Q: A tryptophan sits in the middle of this site, with antibody loops gathered around it. The target is a response regulatory domain-containing protein from Candidatus Firestonebacteria, and the binder is an antibody Fv.

Target: MKTILVVDDEENIRQLYSEAFKEEGYNVLLAATGTEGLEMASKNTVDLIILDIRLPDIDGLSVLEKLSRDNKKEVPPVILNSAYSGYENNSNVWLAEKYLIKSGDLEELKNTVKKIVERK

Starting design: VH: QVQLQESGPGLVKPSETLSVTCTVSGGSISSSDSLWGWIRQPPGKGLEWIGSIFSDRSTEYNPSLKSRVTISVDTSKNQFSLKLSSVTAADTAVYYCAREKRNFHSDSDTDPGHGFQHWGQGTLVTVSS VL: DIQMTQSPSTLSASVGDSVTITCRASQSFSNLRAWYQQKPGKAPKLLIYKASNLQSGVPSRFSGSGSGTEFTLTISSLQPDDFATYYCQQKYVLDFTFGQGTKLEIK

The predicted pose of the binder on its target:
Amino acid sequence: MKTILVVDDEENIRQLYSEAFKEEGYNVLLAATGTEGLEMASKNTVDLIILDIRLPDIDGLSVLEKLSRDNKKEVPPVILNSAYSGYENNSNVWLAEKYLIKSGDLEELKNTVKKIVERK
Amino acid sequence: QVQLQESGPGLVKPSETLSVTCTVSGGSISSSDSLWGWIRQPPGKGLEWIGSIFSDRSTEYNPSLKSRVTISVDTSKNQFSLKLSSVTAADTAVYYCAREKRNFHSDSDTDPGHGFQHWGQGTLVTVSS
Amino acid sequence: DIQMTQSPSTLSASVGDSVTITCRASQSFSNLRAWYQQKPGKAPKLLIYKASNLQSGVPSRFSGSGSGTEFTLTISSLQPDDFATYYCQQKYVLDFTFGQGTKLEIK
Repeated sequence: MKTILVVDDEENIRQLYSEAFKEEGYNVLLAATGTEGLEMASKNTVDLIILDIRLPDIDGLSVLEKLSRDNKKEVPPVILNSAYSGYENNSNVWLAEKYLIKSGDLEELKNTVKKIVERK
Repeated sequence: QVQLQESGPGLVKPSETLSVTCTVSGGSISSSDSLWGWIRQPPGKGLEWIGSIFSDRSTEYNPSLKSRVTISVDTSKNQFSLKLSSVTAADTAVYYCAREKRNFHSDSDTDPGHGFQHWGQGTLVTVSS
Repeated sequence: DIQMTQSPSTLSASVGDSVTITCRASQSFSNLRAWYQQKPGKAPKLLIYKASNLQSGVPSRFSGSGSGTEFTLTISSLQPDDFATYYCQQKYVLDFTFGQGTKLEIK
């Protein structure tokens, strides 16, 4: 069973994604802050991270940089999931597998997760 | 179809600064989907990555060269340049510019990134007194 | 600091042979690995990206595999055009490291 970590400060998003990915057969871990996300990625075997950019404590691009520089553990693929376009110029985006805009339709996100997780 | 062309001085004296420029055509140096790199190859030896520059102008440099390297962009000329200070004979090499392209937004099975797909022809720079 | 060891440094083979070139990294990283072919006087040409994906226009007799600290390039049924120097490359964070190269020579 593959484990997805969702890092997003909005409770409604965390619950929506948790329900959707559990229905697809994944184990789902949830974090509300960047610091919590880093801690959970360190303490658990995580197969993919869905990471919001705007977080209350540290931004998701900084979370991504910290994950990538941790050499104790192989970094799982990261999907950046943002309500906004325009972050693409930031060099830390190059550390992510994909950058997806939040949408009311989860089909693109679900398909992307499946493609990444099943290739490993 | 992006094309890259290096131009350099051919000969540089020891202790001086080596400068090479890459002219980009068929695409924009400022595109967020592109990473621009410098790679060198001493005659008869292997490839060495020097550094890269991103569309936000941030840079990453090979740690062994970092103290001597600057990469910069001139958007008006669609060019990026390498400067390597305090050169010695060990810096004699063919200097290549190259591009890595990513597709961050597509759910396509193919993402061409994580390798330099496009290369210039290379320009030899010799460090000699 | 990543160290890359590519082996063998020189490989002699005949047309029709299958050969394998190996790279070992000092640390285990993601599948952000590439292979390049270079002929004398020419720029390197990307063959394989993300460990196992063929670049457009590259013949299917080239394949990449491996995980952890070791990854390989396999060339099956060698053709005359395949005699060249091959380089592996690993990406760590935003940094690139090349292997030392393998010269593939005709026997």

What surrounds that tryptophan?

A: Heavy-chain L35, F54, E100, R102 and F104 all lie against it. It is target W94, with each chain numbered sequentially and no antibody scheme applied. Every structure here is computed, and every effect comes from comparing predicted interfaces, with nothing measured.

Q: What does the first step, heavy-chain D56L in CDR-H2, do?

A: It brings a predicted loss, so the start remains the running best. The aspartate rests against target N89 and N90 and hydrogen-bonds to the S91 backbone. The variant cannot be placed reliably, but a bulky, oily leucine may suit this polar patch poorly.

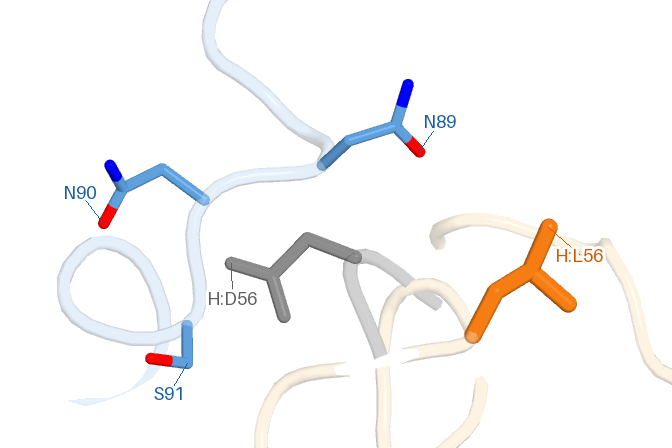
Heavy-chain D56L is laid onto the earlier pose, with the old side chain gray, the new one orange and target N89, N90 and S91 blue. These views use one predicted model apiece and draw its polar contacts as dashes; the text follows the consensus of the predictions, so the two can differ.

Q: And heavy-chain N103Q, in CDR-H3?

A: The prediction hardly moves, and the edit is dropped. Both residues bond to target K98 through their own backbone, which a longer side chain need not disturb.

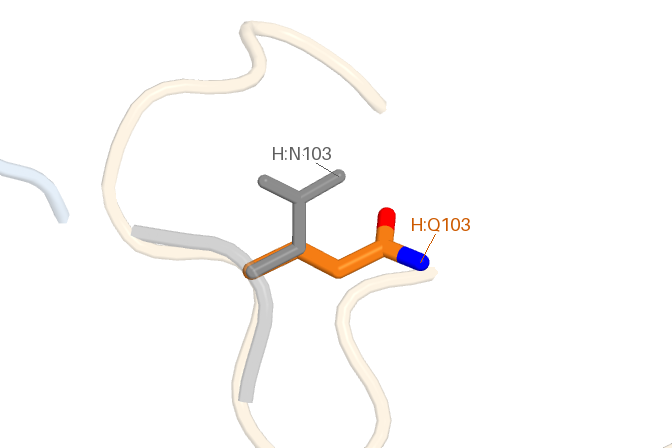
Heavy-chain N103Q is shown, with no target residue near enough to draw.

Q: What about light-chain F29I, in CDR-L1?

A: It comes out level, so F29 stays. Phenylalanine only grazes target E74, and isoleucine grazes N71 and E74. Neither hydrophobic side chain seems to offer much to this polar loop.

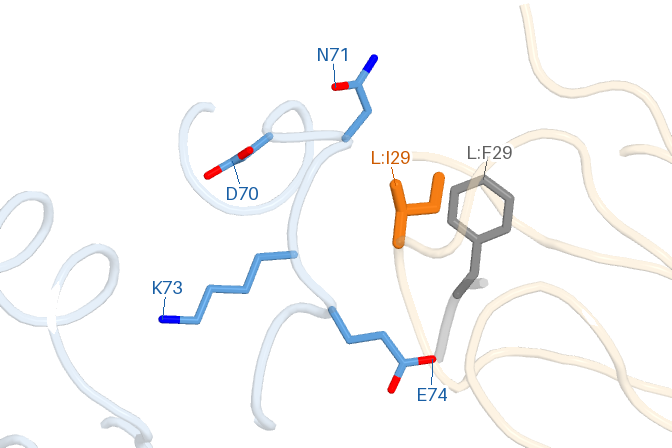
Light-chain F29I appears beside target D70, N71, K73 and E74.

Q: Back in CDR-H2, how does heavy-chain D56G fare?

A: It ties with the running best and is not kept. Glycine makes no steady contact, heavy-chain S58 loses its hydrogen bond to target S91, and heavy-chain R57 replaces S32 against target N89. The aspartate thus looks dispensable, suggesting that the earlier trouble comes from what leucine adds.

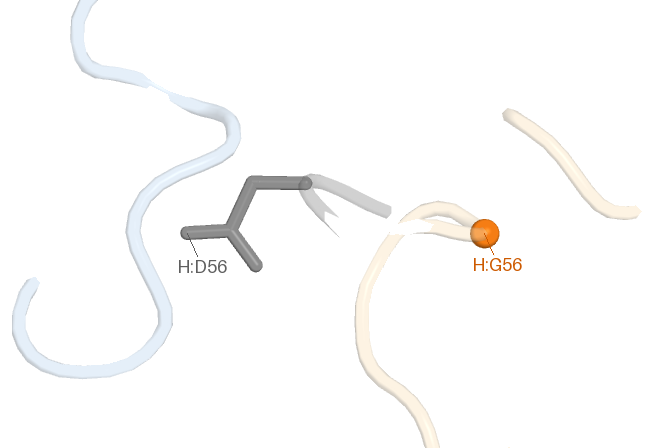
Heavy-chain D56G is shown with the old binder laid onto the new pose and no target residue close enough to draw.

Q: What happens with heavy-chain F104L, in CDR-H3?

A: No real change is predicted, and F104 remains. Leucine keeps the packing against target V93 and the backbone-to-backbone bond with Y99. It gives up target W94, and heavy-chain S32 leaves target N89, apparently at little cost.

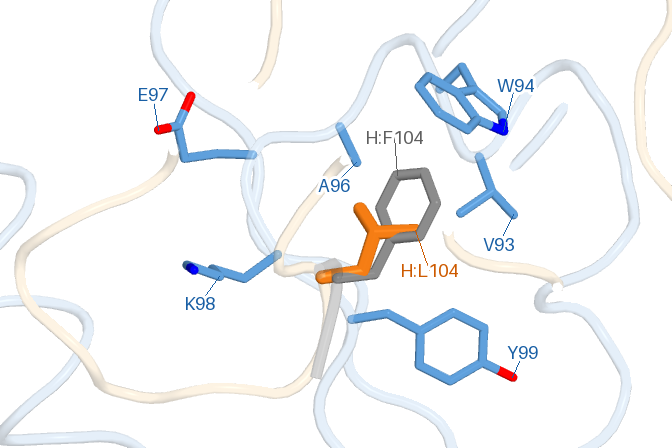
Heavy-chain F104L is drawn with target residues including V93, W94 and Y99.

Q: And light-chain V93S, in CDR-L3?

A: This is a predicted gain and becomes the running best. Valine leans on target S68, R69 and L95, whereas serine hydrogen-bonds to S68 and R69 and still packs against R69. A hydroxyl probably suits these polar neighbours better than a methyl. Light-chain F29 also picks up contact with target N71 and a backbone bond with V75.

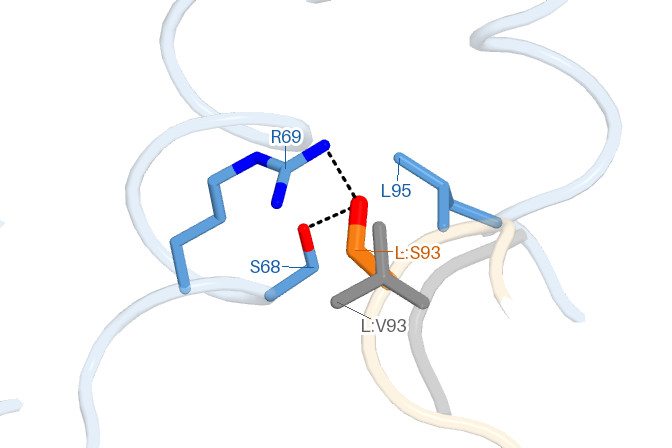
Light-chain V93S is shown with target S68, R69 and L95.

Q: With that serine in place, what do heavy-chain S108D and P112I do together in CDR-H3?

A: The pair yields a predicted gain, and both edits are carried forward. Position 108 goes from brushing target K98 to brushing K98 and K115, while 112 has no steady contact either way. An acid near two lysines could help, but heavy-chain D111 now approaches the like-charged target E97, and light-chain F29 loses its new contacts. The contacts do not explain the result, and neither edit can be credited alone.

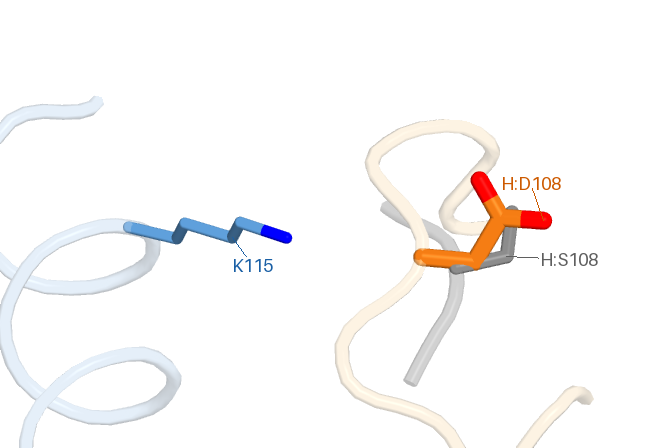
Heavy-chain S108D appears near target K115.

Q: How about heavy-chain T110F, in the same loop?

A: The outcome is essentially flat, so the edit is left behind. Threonine has no steady partner, while phenylalanine lies against target K98, K115 and I116. Added contact does not always improve a design.

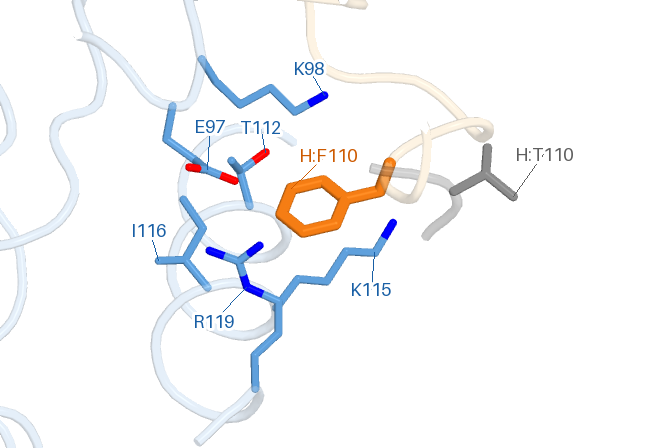
Heavy-chain T110F is drawn among target residues including K98, K115 and I116.

Q: What comes of pairing heavy-chain F54N in CDR-H2 with light-chain F29L in CDR-L1?

A: A large predicted loss follows, and both are discarded. Beforehand, heavy-chain F54 covers target S91 and W94, while light-chain F29 only skims target E74. The variant has no trustworthy pose. Removing an aromatic ring from the tryptophan is the likelier cause, though this step does not separate the edits.

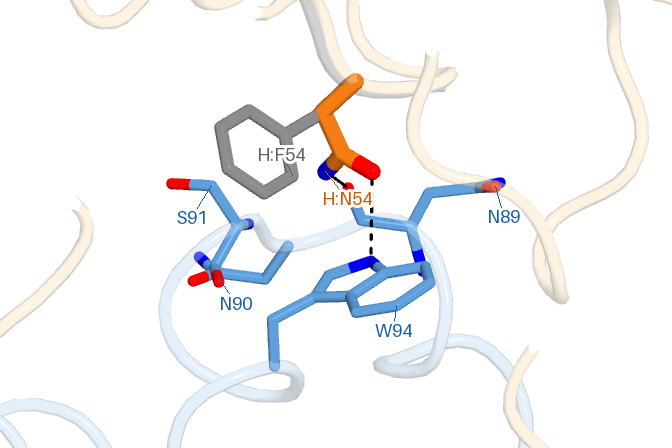
Heavy-chain F54N is shown with target N89, N90, S91 and W94.

Q: And light-chain K91R, in CDR-L3?

A: It makes no appreciable predicted difference, and lysine stays. Both side chains are long and positive, and both make only glancing contact with target W94.

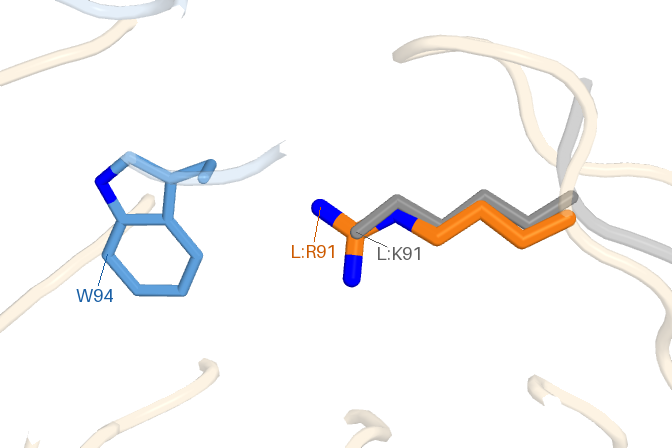
Light-chain K91R appears beside target W94.

Q: What does light-chain L94V do, further along that loop?

A: The predicted loss is large, so leucine is retained. Leucine fits against target S91, W94 and L95, but valine scarcely reaches L95. Light-chain S93 also loses its bond to target S68, and heavy-chain D109 its contact with target K115. Valine is shorter and branches next to the backbone, so it probably leaves this spot underfilled.

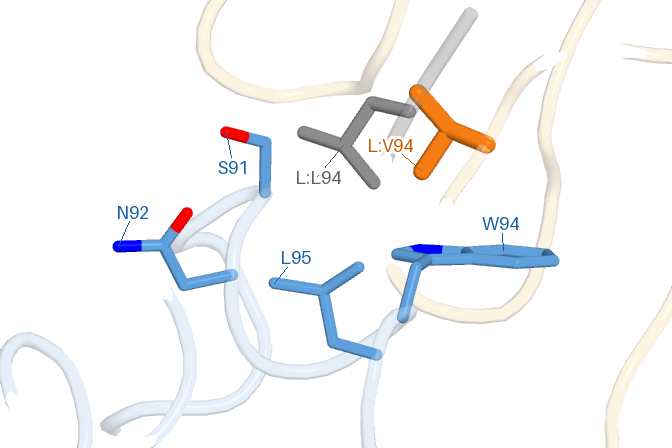
Light-chain L94V is drawn with target S91, N92, W94 and L95.

Q: What about light-chain L94I together with heavy-chain H105N in CDR-H3?

A: That also gives a large predicted loss, and neither is kept. Of leucine's partners, isoleucine holds only target L95. Histidine packs against target E88 and Y99 and bonds to the Y99 backbone, whereas asparagine just brushes Y99. The backbone bonds from heavy-chain N103 and F104 to target K98 and Y99 vanish too. New contacts, including a salt bridge from heavy-chain E60 to target R69, do not make up for it. Either edit, or both, could be responsible.

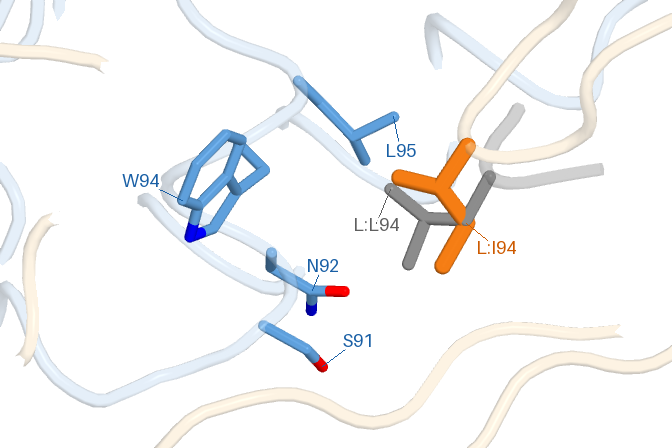
Light-chain L94I is shown with target S91, N92, W94 and L95.

Q: How does heavy-chain D107N, in CDR-H3, compare?

A: It is about even with the running best, which stands. The aspartate's backbone bonds to target K115, while asparagine only skirts E108, N111, T112 and K115. Among other shifts, heavy-chain R102 loses its bond to the target W94 backbone. The charge at 107 appears to matter little.

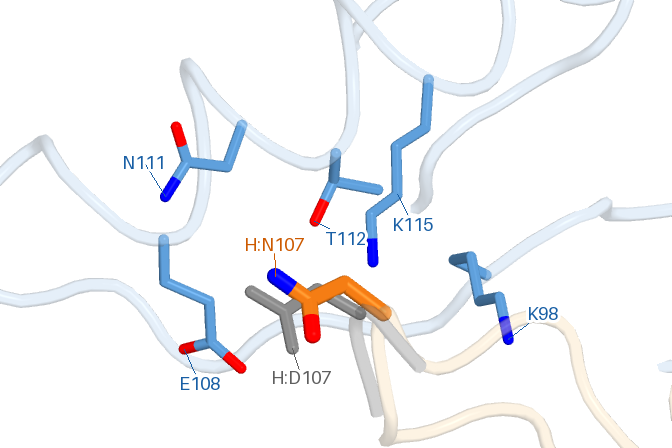
Heavy-chain D107N appears with target K98, E108, N111, T112 and K115.

Q: And heavy-chain R102M, also in CDR-H3?

A: Arginine stays, because the edit causes a large predicted loss. Both residues lie against target W94, but only arginine hydrogen-bonds to the backbone of W94, A96 and E97. Methionine's side chain has no donors for backbone carbonyls, so losing that whole network is the likely reason.

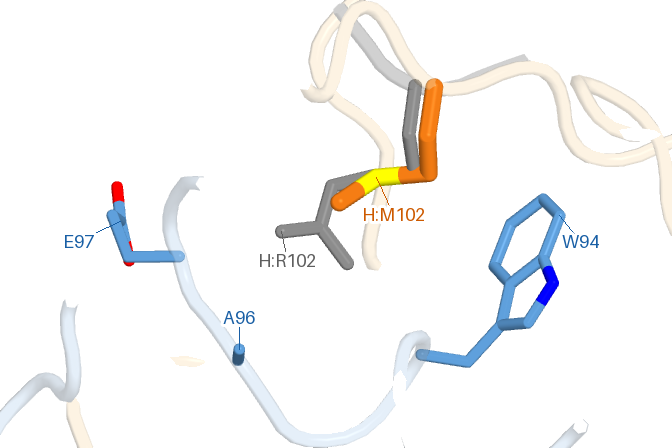
Heavy-chain R102M is drawn with target W94, A96 and E97.

Q: What does heavy-chain L35M, in CDR-H1, do?

A: It produces a predicted gain and joins the running best. Both residues press against target W94, and the flexible, unbranched methionine may fit the ring better. Heavy-chain D109 also trades contact with target K115 for a salt bridge with R119, so the benefit may partly arise elsewhere.

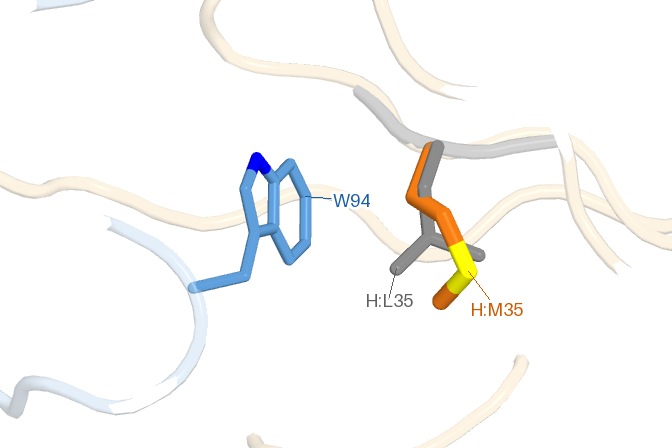
Heavy-chain L35M is shown beside target W94.

Q: And light-chain L94F, back in CDR-L3?

A: The prediction holds steady, and the edit is not adopted. Phenylalanine keeps target S91 and L95, though not W94. Light-chain Q27 and S28 gain contacts with target N71 and E74, while heavy-chain D56 loses a backbone bond with target N89. Like leucine, phenylalanine branches further from the backbone than valine or isoleucine, which may let it reach target S91.

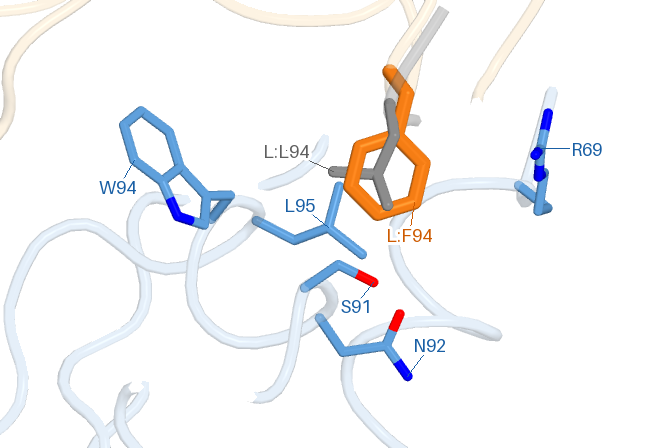
Light-chain L94F appears with target R69, S91, N92, W94 and L95.

Q: Which design is best overall?

A: The one carrying light-chain V93S and heavy-chain S108D, P112I and L35M. It shows a large predicted gain over the start, and its interface is modelled with confidence.

Final design: VH: QVQLQESGPGLVKPSETLSVTCTVSGGSISSSDSMWGWIRQPPGKGLEWIGSIFSDRSTEYNPSLKSRVTISVDTSKNQFSLKLSSVTAADTAVYYCAREKRNFHSDDDTDIGHGFQHWGQGTLVTVSS VL: DIQMTQSPSTLSASVGDSVTITCRASQSFSNLRAWYQQKPGKAPKLLIYKASNLQSGVPSRFSGSGSGTEFTLTISSLQPDDFATYYCQQKYSLDFTFGQGTKLEIK

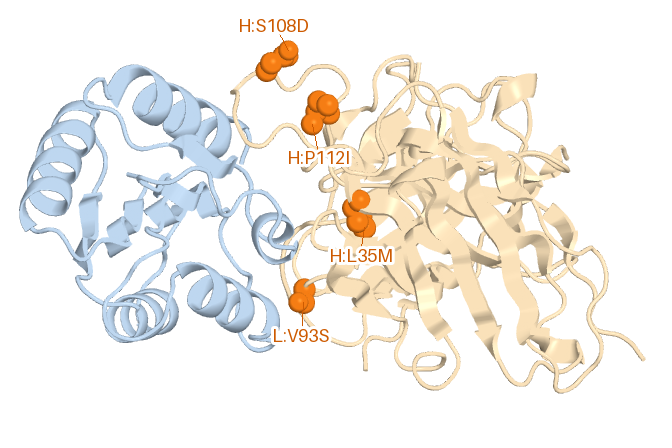
The whole final complex is shown with the target pale blue, the binder pale orange and the side chains that differ from the start as orange spheres.

Q: So what does this target want from a binder?

A: The predictions favor hydrophobic packing around target W94, with hydrogen bonds close by. That means methionine at heavy-chain 35, probably an aromatic ring at heavy-chain 54, and leucine or phenylalanine at light-chain 94 to span target S91 and L95. They favor arginine at heavy-chain 102 to hold the target backbone, and a small hydroxyl side chain at light-chain 93 for target S68 and R69. Less certainly, they favor keeping heavy-chain H105 and the neighbouring backbone bonds to target K98 and Y99, while heavy-chain D108 and I112 are supported only as a pair. They disfavor leucine at heavy-chain 56, removing the donors at heavy-chain 102, and valine, or possibly isoleucine, at light-chain 94.